The target is a PAS domain-containing protein from Pelagibius, and the sequence used here may be just one of its domains. The binder is a 74-residue minibinder.

Target: MQFLNQLGEPLLVELYQYWLARCDGRRAPARADIDPIDIPKLLPYVTLTEVLGDGARFRYRLAGTKVEERFGCSLTNCFVEDLMQGAYLTYVQDLYKKLLASFAPLYSESSFGLDRTPTFRAKRLMLPLSDNQQSANMVLSGMLYVPADPNDRSTVLRSLDRFNPPGRGAL

Starting binder: QIKIKFKKAKKLIKKYLKKAKKVLKKGKKGSKKGKKEFKKEKRLKKLDKYLDKFDPDDDEDFETFIYMFKWVLL

Structure prediction before any mutation:
């Protein structure tokens, strides 16, 4: 939690805190525990992704306007592999697989763009949702896109697992 | 006009509330289908009330409503 506060991204902190409050002692809330009317200001930055085939495919069910502007199209009911290609697709698929494997929140940053020159940096908080409390069947994500700094090609990957928190040798 | 969009949104909510009420009247209370429709009706009523807080002249408020509405119907 302290890590997200240090990023200076209050929208992502608010989303995490809302998700945490809905856990009610469980590792993750069910989808039905998340009420969009509780988080109206966050919704432009939020996606809801369905996990299909035990993690074989991922499909956007809902996406906020700020996310859809990045892609220039509606993401509703589109599969990840139909919206992305190449290294970007591989990167995003790996994030989903890592979230499923850990069954815990995952934060990431990386720079992306056209023509091998990054044009944006994505700050992504991914939060599992589970109807059975054994595996995630949906992923609630908050997305912030900022202009890429051509001098900053760093990547960030942080697990926010409360029950196995990051320490020495963590992700 | 944005006011027309919000009037259409109110009518759409009432349409889905009528559908949910019909299912609840004809269905067995406590059934899986009945419990699902009861949750949907409850959420639609909450959304209808929340719609009164939106500025009818604000396109961003309308986009937020549409997102909420789609989510409730999942």
């Amino acid at each position: 939690m302290q890590f997200l506060n240090q990023l200076g991204e209050p929208l992502l902190v608010e989303l995490y805190q809302y998700w945490l409050a809905r856990c009610d002692g469980r590792r993750a809330p069910a989808r039905a525990d998340i009420d969009p009317i509780d988080i109206p200001k966050l919704l432009p930055y939020v996606t809801l992704t369905e996990v299909l085939g035990d993690g074989a495919r991922f499909r956007y069910r809902l996406a906020g306007t700020k996310v859809e502007e990045r892609f220039g199209c509606s993401l509703t009911n589109c599969f990840v592999e139909d919206l992305m290609q190449g290294a970007y697709l591989t990167y995003v698929q790996d994030l989903y697989k890592k979230l499923l494997a850990s069954f815990a929140p995952l934060y990431s940053e990386s720079s992306f763009g056209l023509d091998r020159t990054p044009t944006f940096r994505a700050k992504r908080l991914m939060l599992p949702l589970s109807d059975n409390q054994q595996s995630a069947n949906m992923v609630l994500s908050g997305m912030l896109y900022v202009p890429a700094d051509p001098n900053d090609r760093s990547t960030v990957l942080r697990s926010l697992d409360r029950f196995n928190p990051p320490g020495r040798g963590a992700l | 006009q944005i006011k027309i969009k919000f009037k259409k949104a109110k009518k759409l909510i009432k349409k889905y509330l009528k559908k949910a009420k019909k299912v609840l009247k004809k269905g067995k209370k406590g059934s899986k289908k009945g419990k699902k429709e009861f949750k949907k009706e409850k959420r639609l009523k909450k959304l209808d009330k929340y719609l009164d807080k939106f500025d009818p002249d604000d396109d961003e408020d309308f986009e937020t409503f549409i997102y909420m509405f789609k989510w409730v119907l999942l």

The site on the target spans helical and loop residues from Arg31 to Pro44, strand residues Val46 to Leu48, and the segment from Arg61 to Thr65. The starting binder faces it with helices 2 and 3 and its terminal Leu74.

Every structure and binding verdict here comes from computation, with nothing measured. Each candidate makes one or more swaps in the running best, at first the starting binder, and is compared with it.

## Candidate 1: K46R

Computed against the running best, K46R is flat for binding. The binder's Lys46, in helix 2, forms salt bridges with the target's Asp35 and Asp38 and leans on Ile37. Arginine does the same, so either long, positive side chain appears to suit this acidic spot. The swap is not kept.

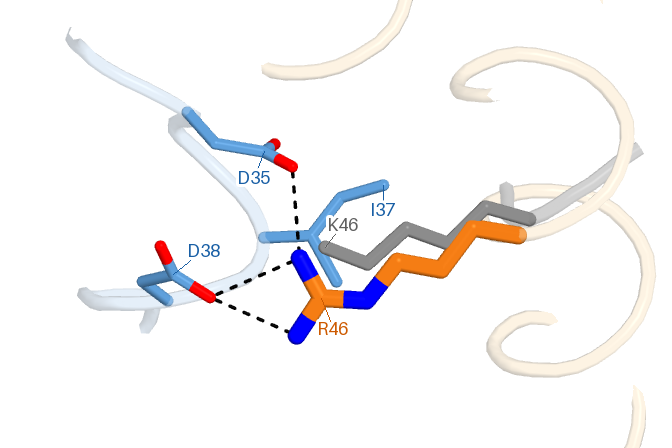
K46R beside the target's Asp35, Ile37 and Asp38, with the old side chain gray, the new one orange and target residues blue. Throughout, dashed lines are the polar contacts of just the one model drawn; some don't hold up in repeat predictions, and the text doesn't count them.

## Candidate 2: Y50F and W71L

The Y50F, W71L variant is predicted to bind far less strongly. The binder's Tyr50 rests on the target's Ile37 and Pro40, while Trp71, in helix 3, fills a hydrophobic patch formed by the target's Ile34, Pro36, Leu43, Leu48 and Leu62. The variant cannot be placed reliably on the target. Leucine may be too small for that patch, but the swaps are not tested separately. Both are dropped.

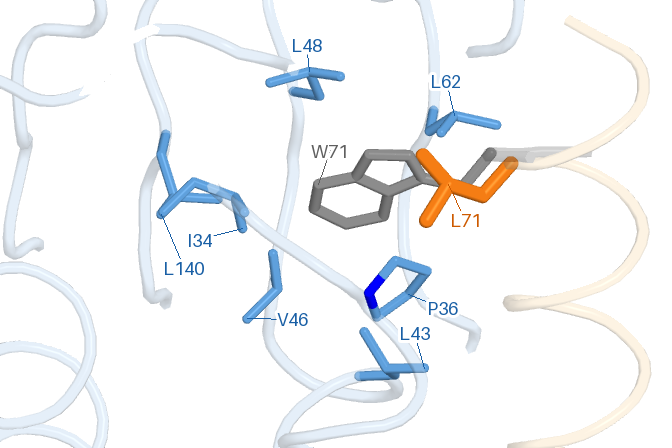
W71L laid onto the earlier design's pose, with target residues including Ile34, Pro36, Leu43, Leu48 and Leu62.

## Candidate 3: V72I

V72I seems to help predicted binding. Val72, in the binder's helix 3, has no lasting contact with the target, whereas isoleucine, one carbon larger, reaches the target's Ile37. The gain plausibly comes from covering more nonpolar surface. This becomes the running best.

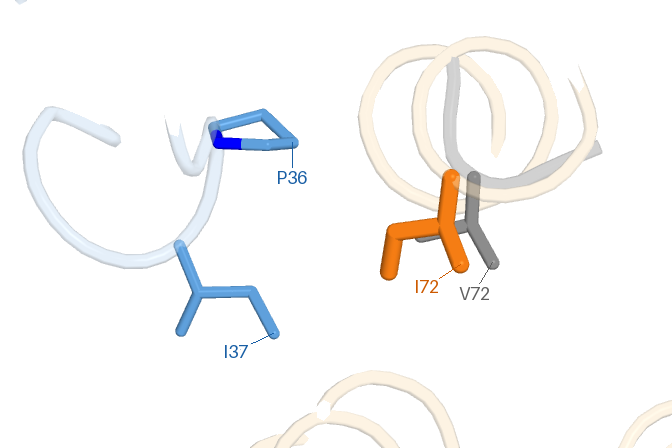
V72I with the target's Pro36 and Ile37.

## Candidate 4: R43K, W71F and L74N

One would expect the R43K, W71F, L74N variant to bind much more weakly than the running best. At binder position 43, lysine loses arginine's salt bridge to the target's Asp35 and sits near the target's Arg31, a like charge. Phe71 covers less of the hydrophobic patch than tryptophan. Asn74 hydrogen-bonds to the target's Arg61 but gives up leucine's packing against Arg31 and Arg61. Any of these could contribute, and none is kept.

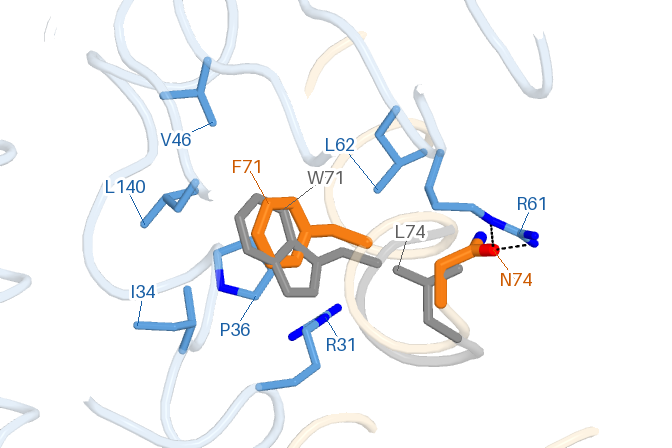
W71F and L74N with target residues including Arg31, Ile34, Pro36, Arg61 and Leu62.

## Candidate 5: E63F, Y67N and L74F

Taken together, E63F, Y67N and L74F compute as strongly negative for binding. The binder's Tyr67, in helix 3, lies against the target's Leu43, Leu62, Ala63 and Gly64 and hydrogen-bonds to the Val46 backbone. Asparagine shifts toward the target's Thr65, which the new Phe63 no longer touches. Phe74 adds contact with the target's Leu48 and Met138, but the binder's Lys46 loses its salt bridges. A polar residue on nonpolar surface at 67 is a plausible, unproven culprit. The running best stands.

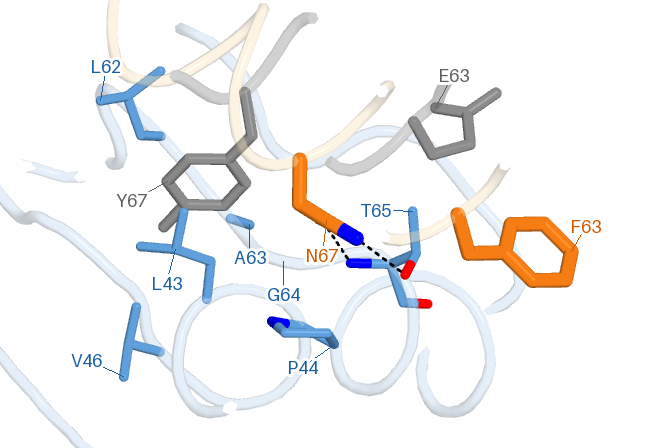
Y67N and E63F with target residues including Leu43, Pro44, Leu62 and Thr65.

## Candidate 6: Y67L

The Y67L variant is modelled as binding about as strongly as the running best. Leucine gives up the hydrogen bond to the target's Val46 but still meets Leu43, Leu62 and Ala63. This suggests that nonpolar packing is the main job of binder position 67. Tyrosine stays.

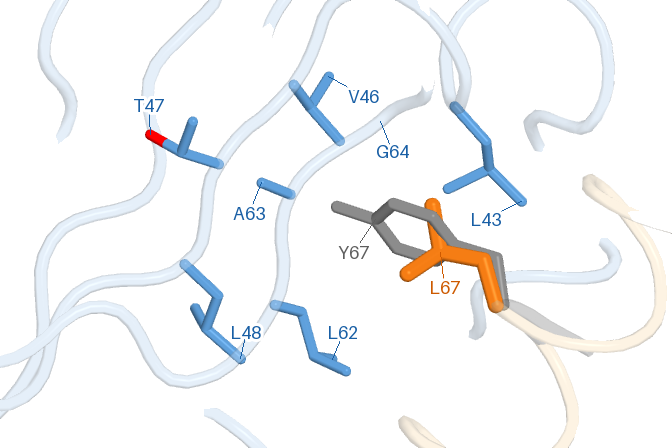
Y67L with target residues including Leu43, Val46, Leu62 and Ala63.

## Candidate 7: K46Q and Y50S

The pair K46Q and Y50S seems to hurt predicted binding. The binder's neutral Gln46 cannot form salt bridges and only grazes the target's Asp35 and Ile37. Ser50 falls short of the target's Ile37 and Pro40. Helix 2 loses charge pairing and packing at once, so their shares are unknown. Neither swap is kept.

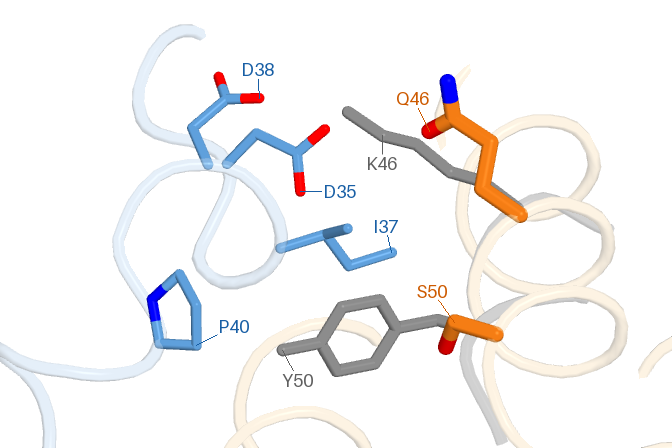
K46Q and Y50S with the target's Asp35, Ile37, Asp38 and Pro40.

## Candidate 8: E63F

One would expect E63F alone to leave the binder holding on about as tightly. Glutamate and phenylalanine both touch the target's Thr65, so this contact seems undemanding. Candidate 5's loss therefore more likely involves Y67N, L74F or the combination. Glutamate stays.

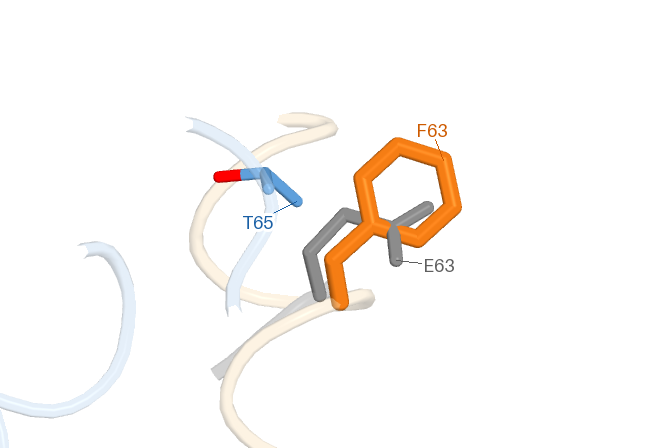
E63F beside the target's Thr65.

## Candidate 9: K46R, T64I and W71F

Computed against the running best, K46R, T64I and W71F together are positive for binding. The binder's Arg46 keeps the salt bridges. Ile64, in helix 3, extends threonine's contact with the target's Pro40 to Pro44. Phe71 touches less than tryptophan but retains the target's Ile34, Pro36, Leu48 and Leu62, and the binder's Ile72 gains Pro36.

K46R was flat alone, which points toward the helix 3 swaps without isolating either. Phenylalanine is evidently workable at 71, so it probably does not explain candidate 4 by itself. All three swaps enter the running best.

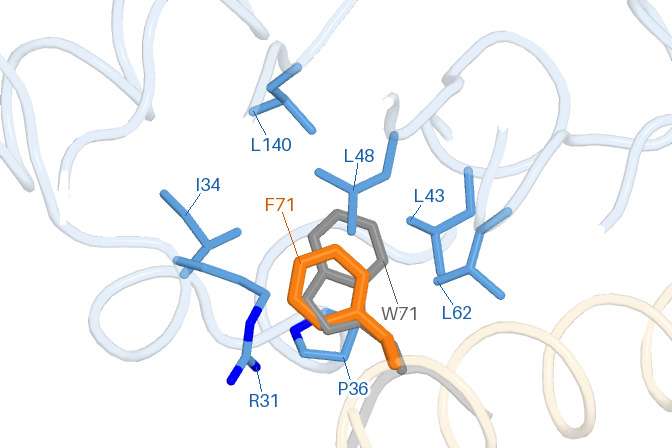
W71F with target residues including Ile34, Pro36, Leu48 and Leu62.

## Candidate 10: K39R and E41Y

The K39R, E41Y variant is predicted to bind more strongly. In the binder's helix 2, position 39 trades a salt bridge with the target's Asp33 for contact with Ala32. Position 41 has no persistent target contact before or after. These contacts do not explain the gain. Both swaps are carried forward.

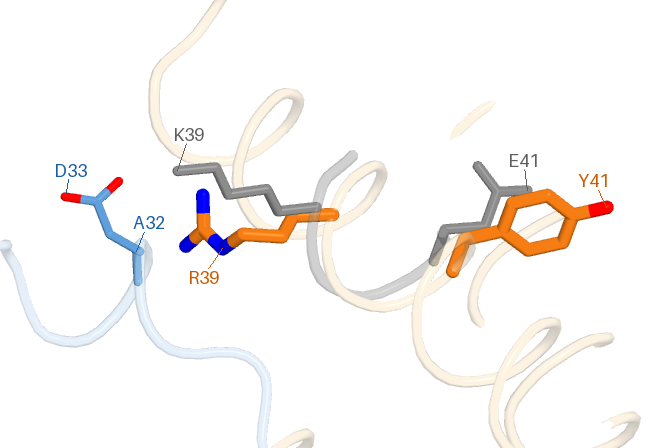
K39R and E41Y with the target's Ala32 and Asp33.

## Candidate 11: D58S

D58S seems to help computed binding. Neither aspartate nor serine at this binder loop position stays in touch with the target, so any effect is presumably indirect, perhaps through loop shape or overall charge. This becomes the running best.

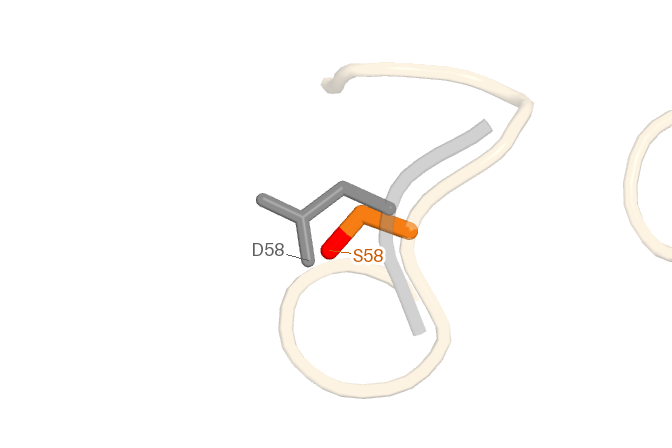
D58S, with no target residue close enough to be drawn.

## Candidate 12: Y50L

One would expect the Y50L variant to bind more weakly. Where tyrosine covers the target's Ile37 and Pro40, leucine merely brushes Ile37. The binder's Leu47 also loses the target's Ile37, and its Leu74 loses Leu62. Being hydrophobic appears insufficient here, and the ring's reach probably matters. Tyrosine stays.

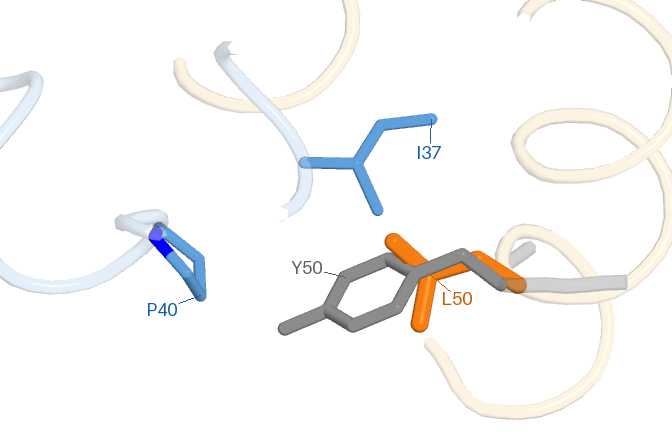
Y50L with the target's Ile37 and Pro40.

## Candidate 13: Y67F

In the computed comparison, Y67F is flat for binding. Phenylalanine keeps the ring's contacts with the target's Leu43, Val46, Leu62, Ala63 and Gly64, losing only the backbone hydrogen bond. As with Y67L, the hydroxyl looks dispensable. The running best is unchanged.

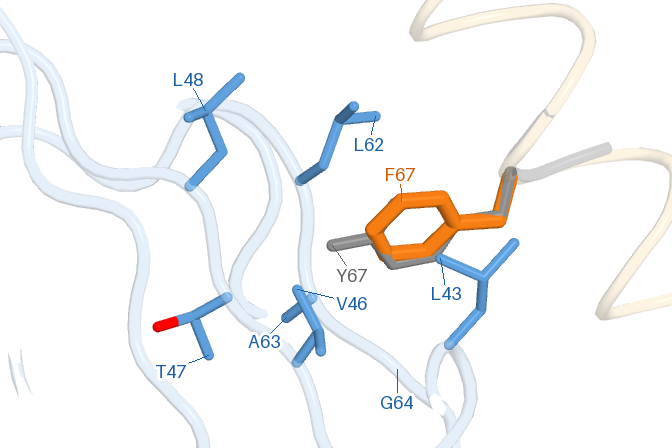
Y67F with target residues including Leu43, Val46, Leu62, Ala63 and Gly64.

## Candidate 14: R39K, E60L and F71I

The R39K, E60L, F71I variant is expected to bind far less strongly. Beforehand, the binder's Arg39 touches the target's Ala32, Glu60 skims Pro44, and Phe71 occupies the hydrophobic patch. Afterwards, no dependable pose emerges. As in candidate 2, position 71 has lost its ring, a suggestive pattern, although other swaps accompany it both times. All three are dropped.

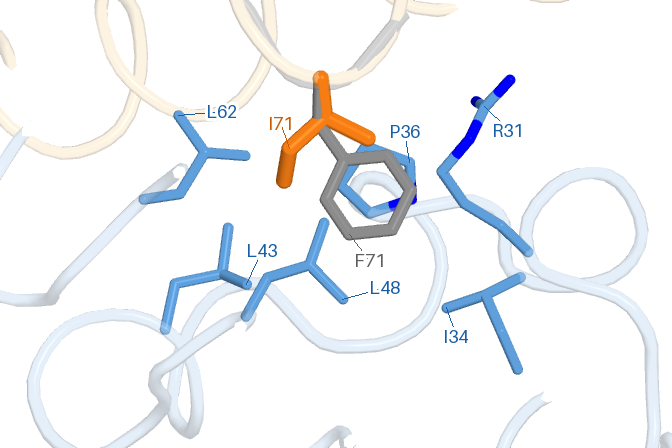
F71I laid onto the earlier design's pose, with target residues including Ile34, Pro36, Leu48 and Leu62.

## Candidate 15: F71Y

F71Y seems not to matter for predicted binding. Tyrosine keeps the contacts with the target's Arg31, Ile34, Pro36, Leu48 and Leu62 and adds a hydrogen bond to the Arg31 backbone. The ring seems to be what counts, and phenylalanine stays.

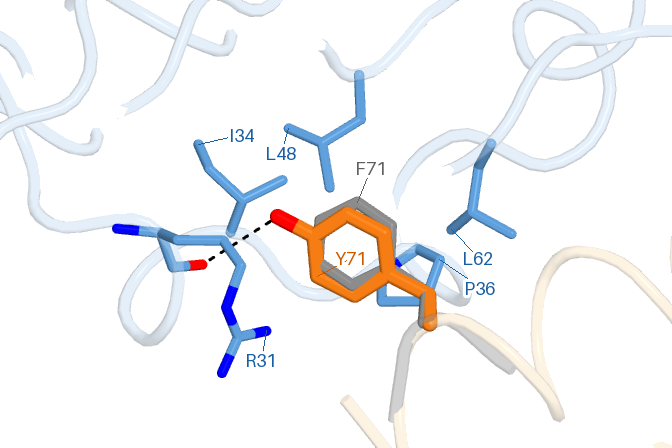
F71Y with the target's Arg31, Ile34, Pro36, Leu48 and Leu62.

## The overall best design

Candidate 11 is the overall best, carrying K39R, E41Y, K46R, D58S, T64I, W71F and V72I. It is predicted to bind far better than the starting binder, with a confidently modelled interface.

Final binder: QIKIKFKKAKKLIKKYLKKAKKVLKKGKKGSKKGKKEFRKYKRLKRLDKYLDKFDPDSDEDFEIFIYMFKFILL

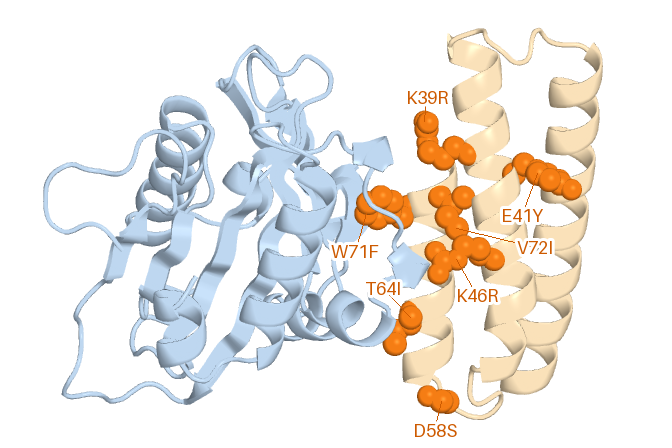
The final complex, with the target pale blue, the binder pale orange and side chains that differ from the start as orange spheres.

## What this target wants

The predictions favor a nonpolar face on binder helix 3. Position 71 appears to need an aromatic ring over the target's Ile34, Pro36, Leu48 and Leu62, while position 67 accepts tyrosine, phenylalanine or leucine against Leu43 and Leu62. Isoleucine is favored at 72 and, less certainly, at 64, near the target's Pro36 and Pro44 respectively. The binder's Met68 and Leu74 complete this face, though neither is tested alone.

On helix 2, they favor Tyr50 over the target's Ile37 and Pro40, and positive side chains facing its aspartates: arginine at 43, and lysine or arginine at 46. Arg39 with Tyr41, and the loop's Ser58, are favored for reasons the contacts leave unexplained.

The clearest thing to avoid is replacing the binder's Tyr50 with a smaller, nonaromatic residue. Leucine or isoleucine at 71, asparagine at 67 or 74, lysine at 43 and glutamine at 46 also warrant caution, although each appears only alongside other swaps in a candidate predicted to bind more weakly.